# Antibody Fv variants against a Bacillota DUF1499 protein

The target was a DUF1499 domain-containing protein from Bacillota.

Target sequence: MSKYNFKVNITPNKAFSLVKNSQSADLVHEEFFELENGVCTGTLVYEKYYMRTSNRAALVVIIDNIKGYTDVRAIATGSSEGWLFKFDWGAADNFAASIEKILKEYII

Starting Fv, with heavy (HC) and light (LC) chains each numbered sequentially: VH: QVQLVQSGAEVKKPGASVKVSCKASGYNFTFHYMHWVRQAPGQGLEWMGYINADTGKTKYHQNFKDRVTMTRDTSISTAYMELSRLRSDDTAVYYCARMPPEYTGLNAFAYWGQGTTVTVSS VL: DIVMSQSPSSLSASVGDRVTITCKSSQSIYFIIRGENLLAWYQQKPGKSPKLLIYWADKLESGVPDRFSGSGSGTDFTLTISSLQPEDFATYYCQQYTLGRTFGQGTKLEIK

Predicted complex (target, then binder):
Amino acid sequence: MSKYNFKVNITPNKAFSLVKNSQSADLVHEEFFELENGVCTGTLVYEKYYMRTSNRAALVVIIDNIKGYTDVRAIATGSSEGWLFKFDWGAADNFAASIEKILKEYII
Amino acid sequence: QVQLVQSGAEVKKPGASVKVSCKASGYNFTFHYMHWVRQAPGQGLEWMGYINADTGKTKYHQNFKDRVTMTRDTSISTAYMELSRLRSDDTAVYYCARMPPEYTGLNAFAYWGQGTTVTVSS
Amino acid sequence: DIVMSQSPSSLSASVGDRVTITCKSSQSIYFIIRGENLLAWYQQKPGKSPKLLIYWADKLESGVPDRFSGSGSGTDFTLTISSLQPEDFATYYCQQYTLGRTFGQGTKLEIK
């Protein structure tokens, strides 16, 4: 399981929109809620299939400002077809790291 | 440096409307909420609501929700607060305000406009 | 709305004095998810905008002198000025932001 956790200096709405507009993997689920006092939480779930390795990865992106700042958590996991091979955790790491790259200029 | 520059003082009669502007500079306008707070003469501060500068979505305090409209124009980095059906007890200084730069929720206001005096008298 | 009650309404003091101002909320403003009491203190001089001093009850805002400190939890909060300076004569407001945003009525600090 690969996880990237970082803070950004933009609202959850803006971060959510930037990820949606820049991530090309298959969007499987999205949700966004505005709570009290400008507190927001959003979740994006992506799926990607790696034909060469027969790996399937999921990426969950959680964006909220519940603690006061905009917190981004990108979590990738997955499985491979077949007994012998284990999931390529380098691919999962790249998938999660792509969220950090998309939001790079806003990280604090 | 962050600056919030508000429009000039207004004198209005009861029943009229007022629209106060708040021009932001020194940051990316759509990255933060803009809040509005008012202060009647010799009185304390009263939070009115906020606008998300990116989406245009608003939340208003219950006391104002029937009379206040908050908008923005992202092309000129400007937020607006319009208060309708003015009464004499709406006489106040109206402020725009924003959180510290690294916070997007659950914090206090580090940046304030200079204030706009609105006087409502017959 | 959560009501914020400040005490005293006004206070006379001399330069060098230790000053305390209290603020009480009508219900707890502790936000368990953040682990903080969501309370701010502001200073306001006549004709000027409020200036943030303290956030999250006890955190000093950047550029604010360390003679200012905040304390308290739950419903009872205190702003302390450890050694009063001439520029500290102003009105002080507390504000909660756990549920909506409400301000205390203010405490005017005057020179004796």

All structures and binding effects described here were predicted, not measured.

## Trial 1: HC Tyr50Lys and Pro101Asn

HC Tyr50 in CDR-H2 lay against target Gly38 and hydrogen-bonded to its backbone, while HC Pro101 in CDR-H3 had no consistent target contact. Replacing both was predicted to impair binding severely. The variant could not be placed reliably on the target. Losing the aromatic ring or loosening CDR-H3 could have been responsible.

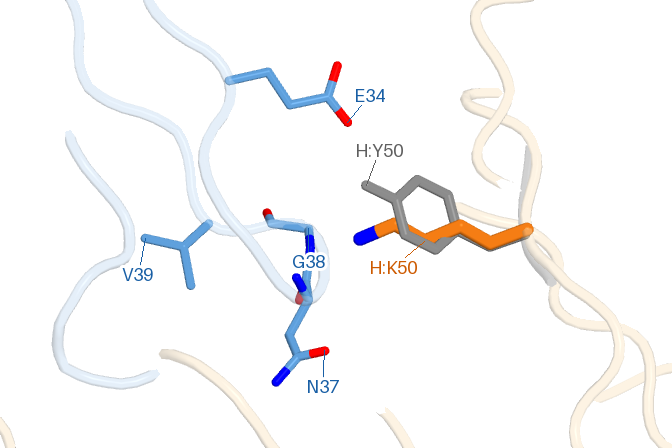
HC Tyr50Lys overlaid on the baseline pose (old side chain gray, new orange), with target Glu34, Asn37, Gly38 and Val39 in blue. In every panel, a dashed line is a polar contact in that particular model; a bond that most other predictions lack is treated as absent in the text.

## Trial 2: LC Arg101Tyr

LC Arg101 in CDR-L3 made no lasting contact with the target. Tyrosine was computed to be favorable and entered the baseline. It packed against target Asn37 and hydrogen-bonded to its backbone, while LC Leu99 gained contact with target Glu36. These gains apparently outweighed losing HC Thr55's contact with target Asn13 and LC Thr98's backbone bond to Asn37.

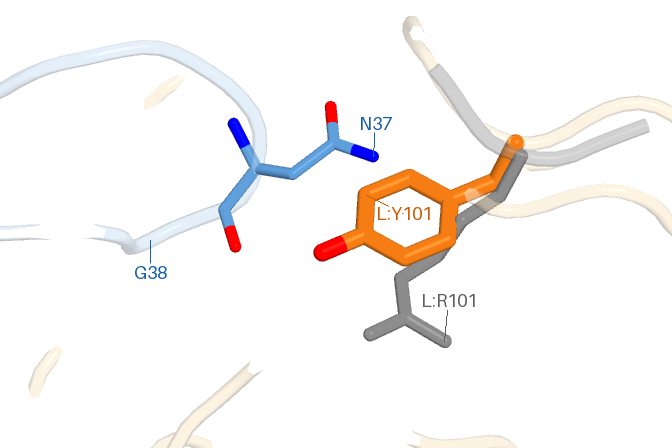
LC Arg101Tyr with target Asn37 and Gly38.

## Trial 3: LC Leu38Ala

LC Leu38 in CDR-L1 had no regular partner on the target. With alanine there, the Fv was far less likely to bind, by the model. No reliable pose emerged, and direct contacts offered no explanation. The smaller side chain may have disturbed the antibody's own packing in this sequence background.

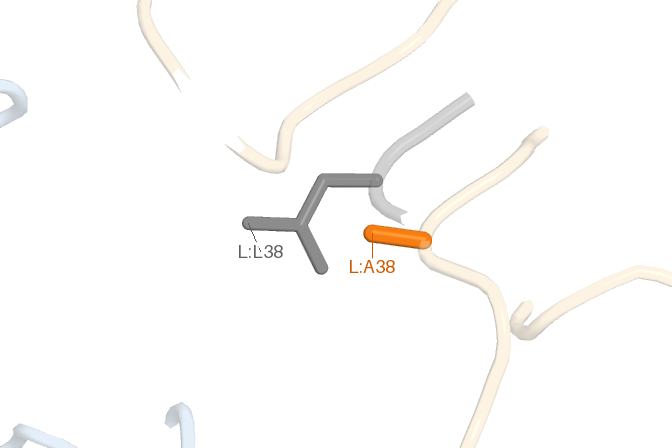
LC Leu38Ala, with no target residue close enough to draw.

## Trial 4: LC Phe31Tyr

LC Phe31 in CDR-L1 only grazed target Ile66. The change to tyrosine was predicted to improve binding and was kept. Tyrosine hydrogen-bonded to the Ile66 backbone, suggesting that the added hydroxyl turned a marginal contact into a specific one.

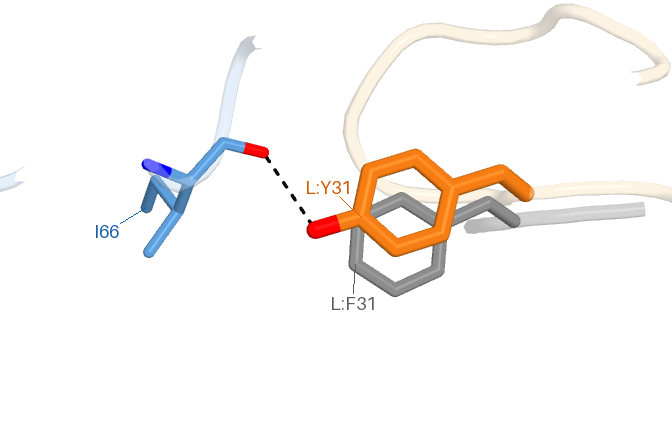
LC Phe31Tyr beside target Ile66.

## Trial 5: HC Leu106Tyr

HC Leu106 in CDR-H3 nestled among target Val39, Ile66, Lys67 and Gly68. Tyrosine here was computed to be strongly unfavorable. Of those partners it retained only Val39 and Gly68, and HC Glu102 lost contact with target Ile108. The bulky, more polar ring probably fitted poorly where leucine had sat.

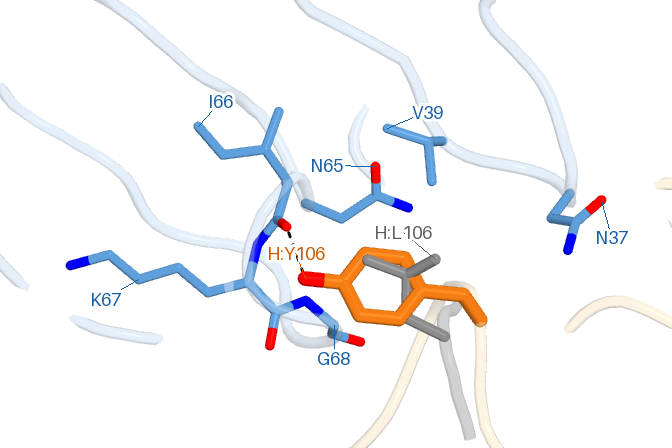
HC Leu106Tyr among target Asn37, Val39 and Asn65 through Gly68.

## Trial 6: HC Lys57Asn

HC Lys57 in CDR-H2 rested against target Glu34 and formed a salt bridge with it. Asparagine left predicted binding about the same, so the baseline kept lysine. A hydrogen bond to Glu34 replaced the salt bridge and may have compensated for it.

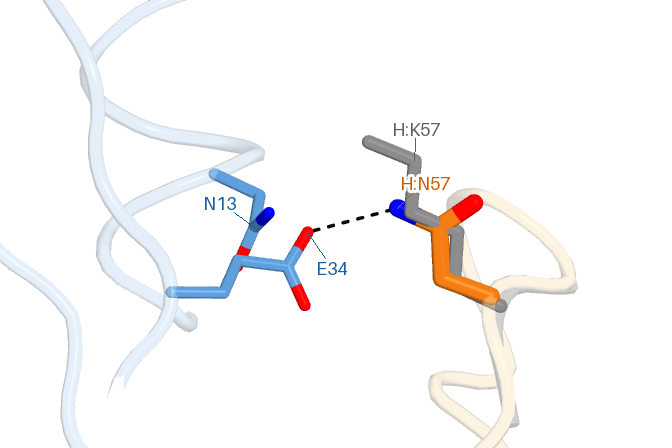
HC Lys57Asn with target Asn13 and Glu34.

## Trial 7: LC Tyr97His

LC Tyr97 in CDR-L3 hydrogen-bonded to target Asn37 through its own backbone. By the model, histidine made binding much less likely. The complex had no dependable pose. Since histidine offers the same backbone groups, the tyrosine side chain may have been supporting the loop's shape.

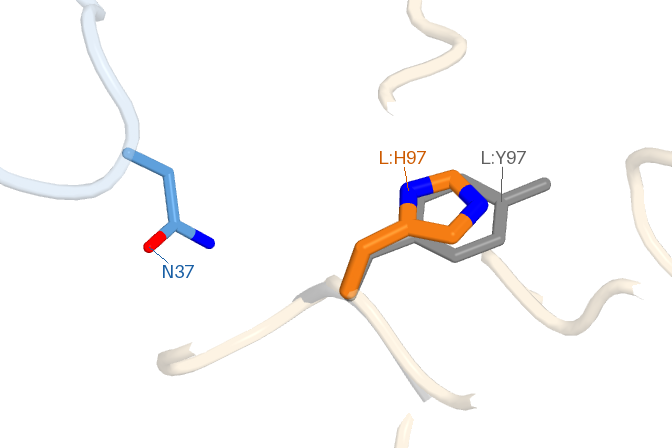
LC Tyr97His near target Asn37.

## Trial 8: HC Thr104Ser

HC Thr104 in CDR-H3 touched target Thr11 and hydrogen-bonded with target Asn65, Gly68 and Thr70. Serine was computed to be roughly neutral and was not adopted. It kept those partners with somewhat rearranged bonds, while HC Tyr103 gained contact with target Tyr69. The shared hydroxyl probably mattered more than threonine's methyl group.

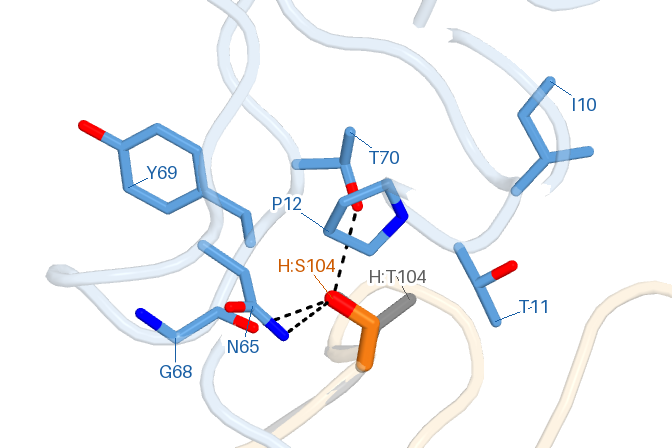
HC Thr104Ser with target neighbors including Thr11, Asn65, Gly68 and Thr70.

## Trial 9: HC Leu106Glu

This change put a negative charge where HC Leu106 met target Val39 and Ile66 through Gly68. It was predicted to impair binding greatly, and no trustworthy pose resulted. Shielding a carboxylate from water is costly, and together with the tyrosine result this suggested a preference for a medium-sized nonpolar residue.

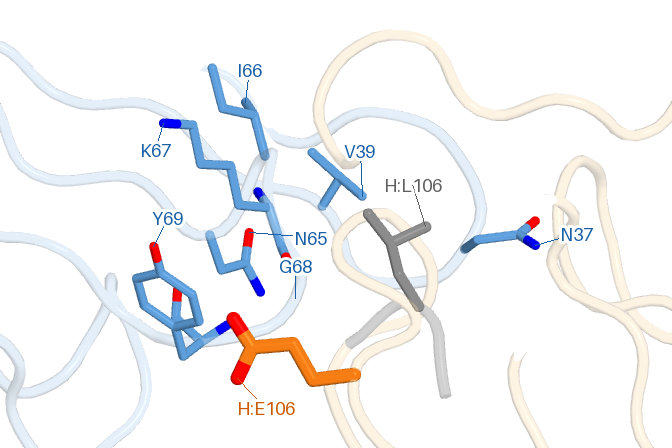
HC Leu106Glu overlaid on the baseline pose, with target Asn37, Val39 and Asn65 through Tyr69.

## Trial 10: LC Ile33Phe and Thr98Leu

LC Ile33 in CDR-L1 leaned on target Ile66, and LC Thr98 in CDR-L3 brushed target Asn37. The pair of changes was computed to be unfavorable. Phenylalanine still touched Ile66 and the new leucine's backbone bonded to Asn37, but HC Leu106 lost contact with target Ile66 and Lys67. The larger ring may have crowded that region, although neither change was tested alone.

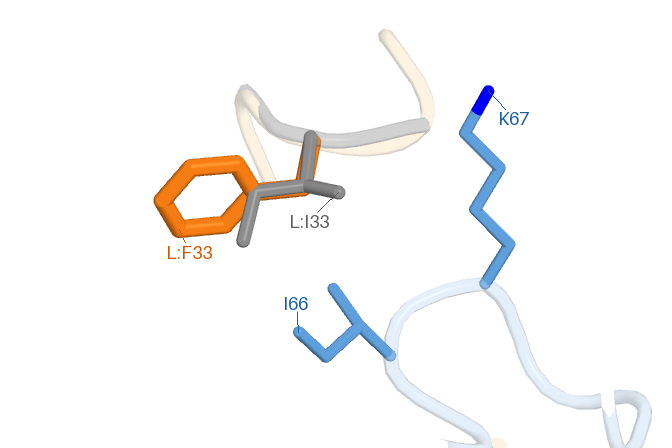
LC Ile33Phe with target Ile66 and Lys67.

## Trial 11: HC Phe31Tyr

HC Phe31 in CDR-H1 covered target Asn9, Ile10, Lys14 and Tyr106. The tyrosine variant was about as likely to bind, by the model, and phenylalanine stayed. The ring kept the same partners and gained no hydrogen bond, so the hydroxyl seemingly added little.

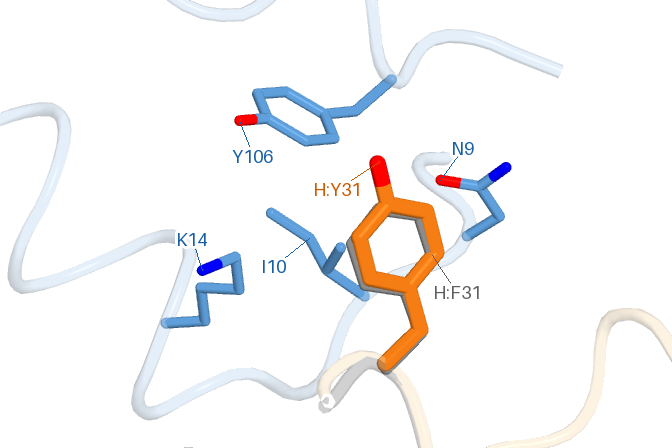
HC Phe31Tyr with target Asn9, Ile10, Lys14 and Tyr106.

## Trial 12: HC Tyr33Phe and LC Leu99Tyr

HC Tyr33 in CDR-H1 contacted target Thr11 and Gly38, hydrogen-bonding to the latter's backbone. LC Leu99 in CDR-L3 sat against target Glu36. Together, the changes were predicted to impair binding.

Phenylalanine kept the packing but lost the bond, the new tyrosine merely skimmed target Asn37, and HC Lys59 lost its salt bridge to Glu36. Contacts regained between HC Tyr103 and target Tyr69, and between LC Thr98 and Asn37, apparently did not compensate. Either change could have caused the decline.

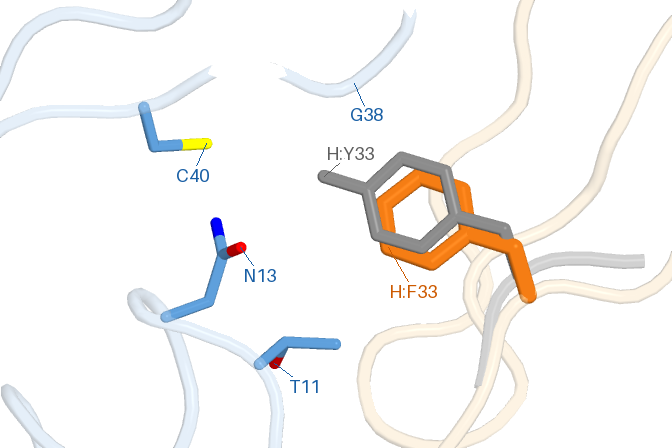
HC Tyr33Phe with target Thr11, Asn13, Gly38 and Cys40.

## Trial 13: LC Tyr101Asn

LC Tyr101 lay against target Asn37 and bonded to its backbone. Asparagine was computed to be highly unfavorable. It still hydrogen-bonded to Asn37, but the packing and the bond to the backbone disappeared, as did HC Glu102's contact with target Ile108. As with the original arginine, polarity alone seemed a poor substitute for tyrosine's ring and hydroxyl.

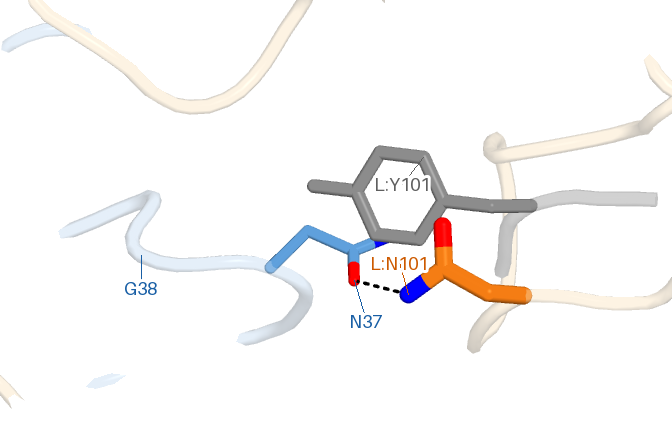
LC Tyr101Asn with target Asn37 and Gly38.

## Trial 14: LC Tyr97Leu

Leucine replaced LC Tyr97, whose backbone bonded to target Asn37. Binding became far less likely, by the model. The Fv's placement was uncertain, suggesting that hydrophobicity alone could not supply whatever support tyrosine gave the loop.

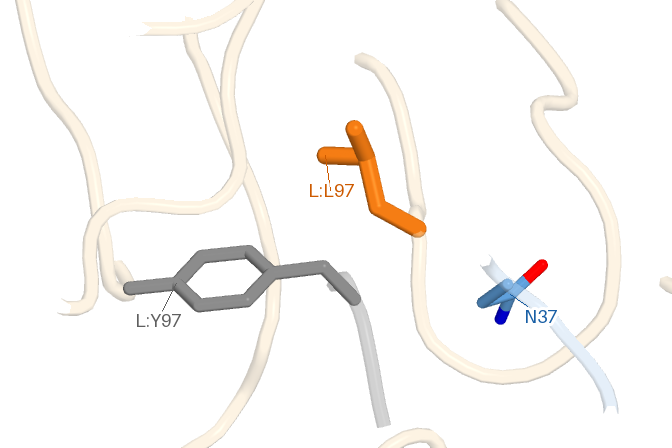
LC Tyr97Leu near target Asn37.

## Trial 15: HC Lys57Ile and LC Tyr97Thr

HC Lys57 formed the salt bridge to target Glu34, and LC Tyr97 made its backbone bond to target Asn37. Changing both was predicted to impair binding sharply, leaving no credible pose. The other LC Tyr97 replacements made threonine the likelier cause, but isoleucine, which cannot hydrogen-bond through its side chain, may have contributed.

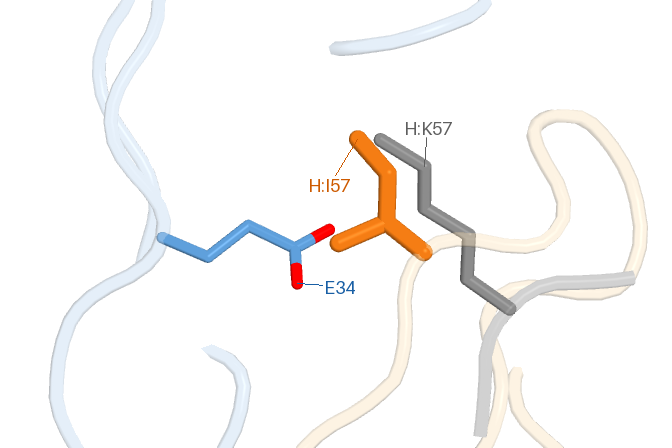
HC Lys57Ile beside target Glu34.

## Trial 16: HC Tyr103Thr

HC Tyr103 in CDR-H3 rested on target Gly68. Threonine made little difference to computed binding and was not carried forward. It scarcely reached Gly68, and HC Leu106 lost contact with target Lys67, suggesting that neither contact was essential.

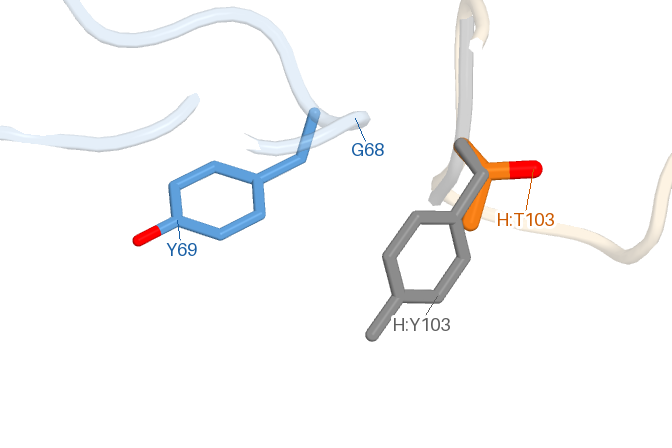
HC Tyr103Thr with target Gly68 and Tyr69.

## Trial 17: HC Met99Leu and LC Leu38Ala

Neither HC Met99 in CDR-H3 nor LC Leu38 in CDR-L1 consistently touched the target. The combination was computed to be favorable and became the baseline.

The new residues also lacked lasting target contacts, but the interface shifted. HC Lys59 gained a hydrogen bond to the target Leu35 backbone, and HC Leu106 bonded backbone to backbone with target Asn37. HC Phe31 lost contact with target Lys14, and HC Tyr33 and Tyr50 lost their bonds to target Gly38.

Because LC Leu38Ala alone had been strongly unfavorable in trial 3, compensating internal repacking was plausible. However, HC Met99Leu was never tested alone, and the baseline had also acquired LC Tyr31 in between.

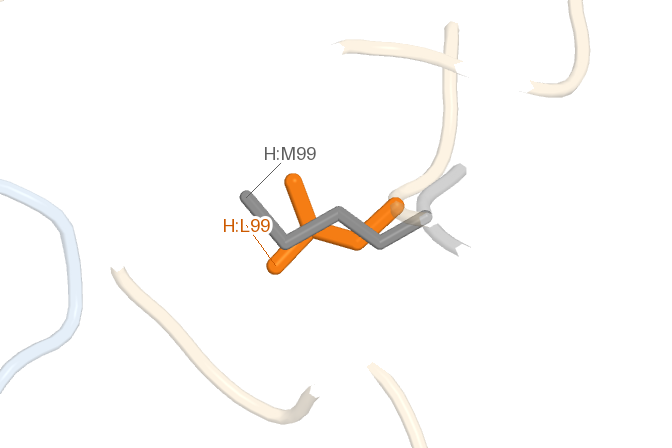
HC Met99Leu, with no target residue near enough to show.

## The best design and what the target wanted

The best design came from trial 17 and carried HC Met99Leu with LC Phe31Tyr, Leu38Ala and Arg101Tyr. By the model, it was far more likely to bind than the start, and its interface was predicted with confidence.

Final sequences: VH: QVQLVQSGAEVKKPGASVKVSCKASGYNFTFHYMHWVRQAPGQGLEWMGYINADTGKTKYHQNFKDRVTMTRDTSISTAYMELSRLRSDDTAVYYCARLPPEYTGLNAFAYWGQGTTVTVSS VL: DIVMSQSPSSLSASVGDRVTITCKSSQSIYYIIRGENALAWYQQKPGKSPKLLIYWADKLESGVPDRFSGSGSGTDFTLTISSLQPEDFATYYCQQYTLGYTFGQGTKLEIK

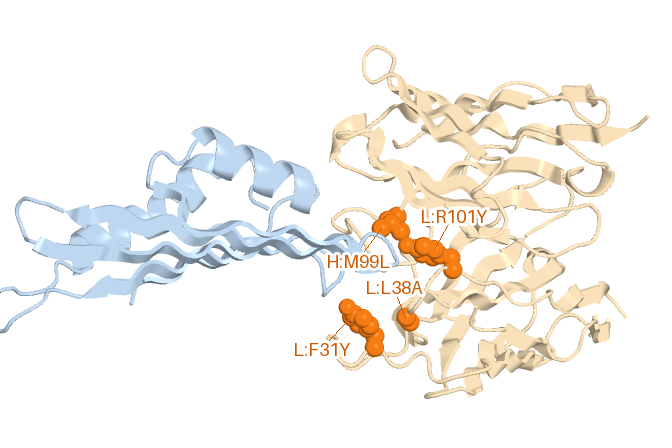
The final complex, with the target pale blue, the binder pale orange and side chains that differ from the start as orange spheres.

The predictions favored a binder that gripped the target loops at Asn37 to Val39 and Asn65 to Thr70, often through backbone hydrogen bonds. Tyrosines suited LC 101 and LC 31, where they reached the backbones of target Asn37 and Ile66. HC 106 favored leucine between the loops, HC 104 accepted either small hydroxyl residue, and LC 97 favored tyrosine, probably for structural support.

Elsewhere, either aromatic tried at HC 31 served, as did lysine or asparagine at HC 57 opposite target Glu34, and HC 103 did not need its ring.

The predictions argued against an aromatic or acidic residue at HC 106 and against replacing LC Tyr97 or Tyr101. Paired changes gave less direct support for keeping HC Tyr33, Tyr50 and Pro101 and LC Ile33, Thr98 and Leu99. LC Ala38 was favored only in the design that also held HC Leu99 and LC Tyr31.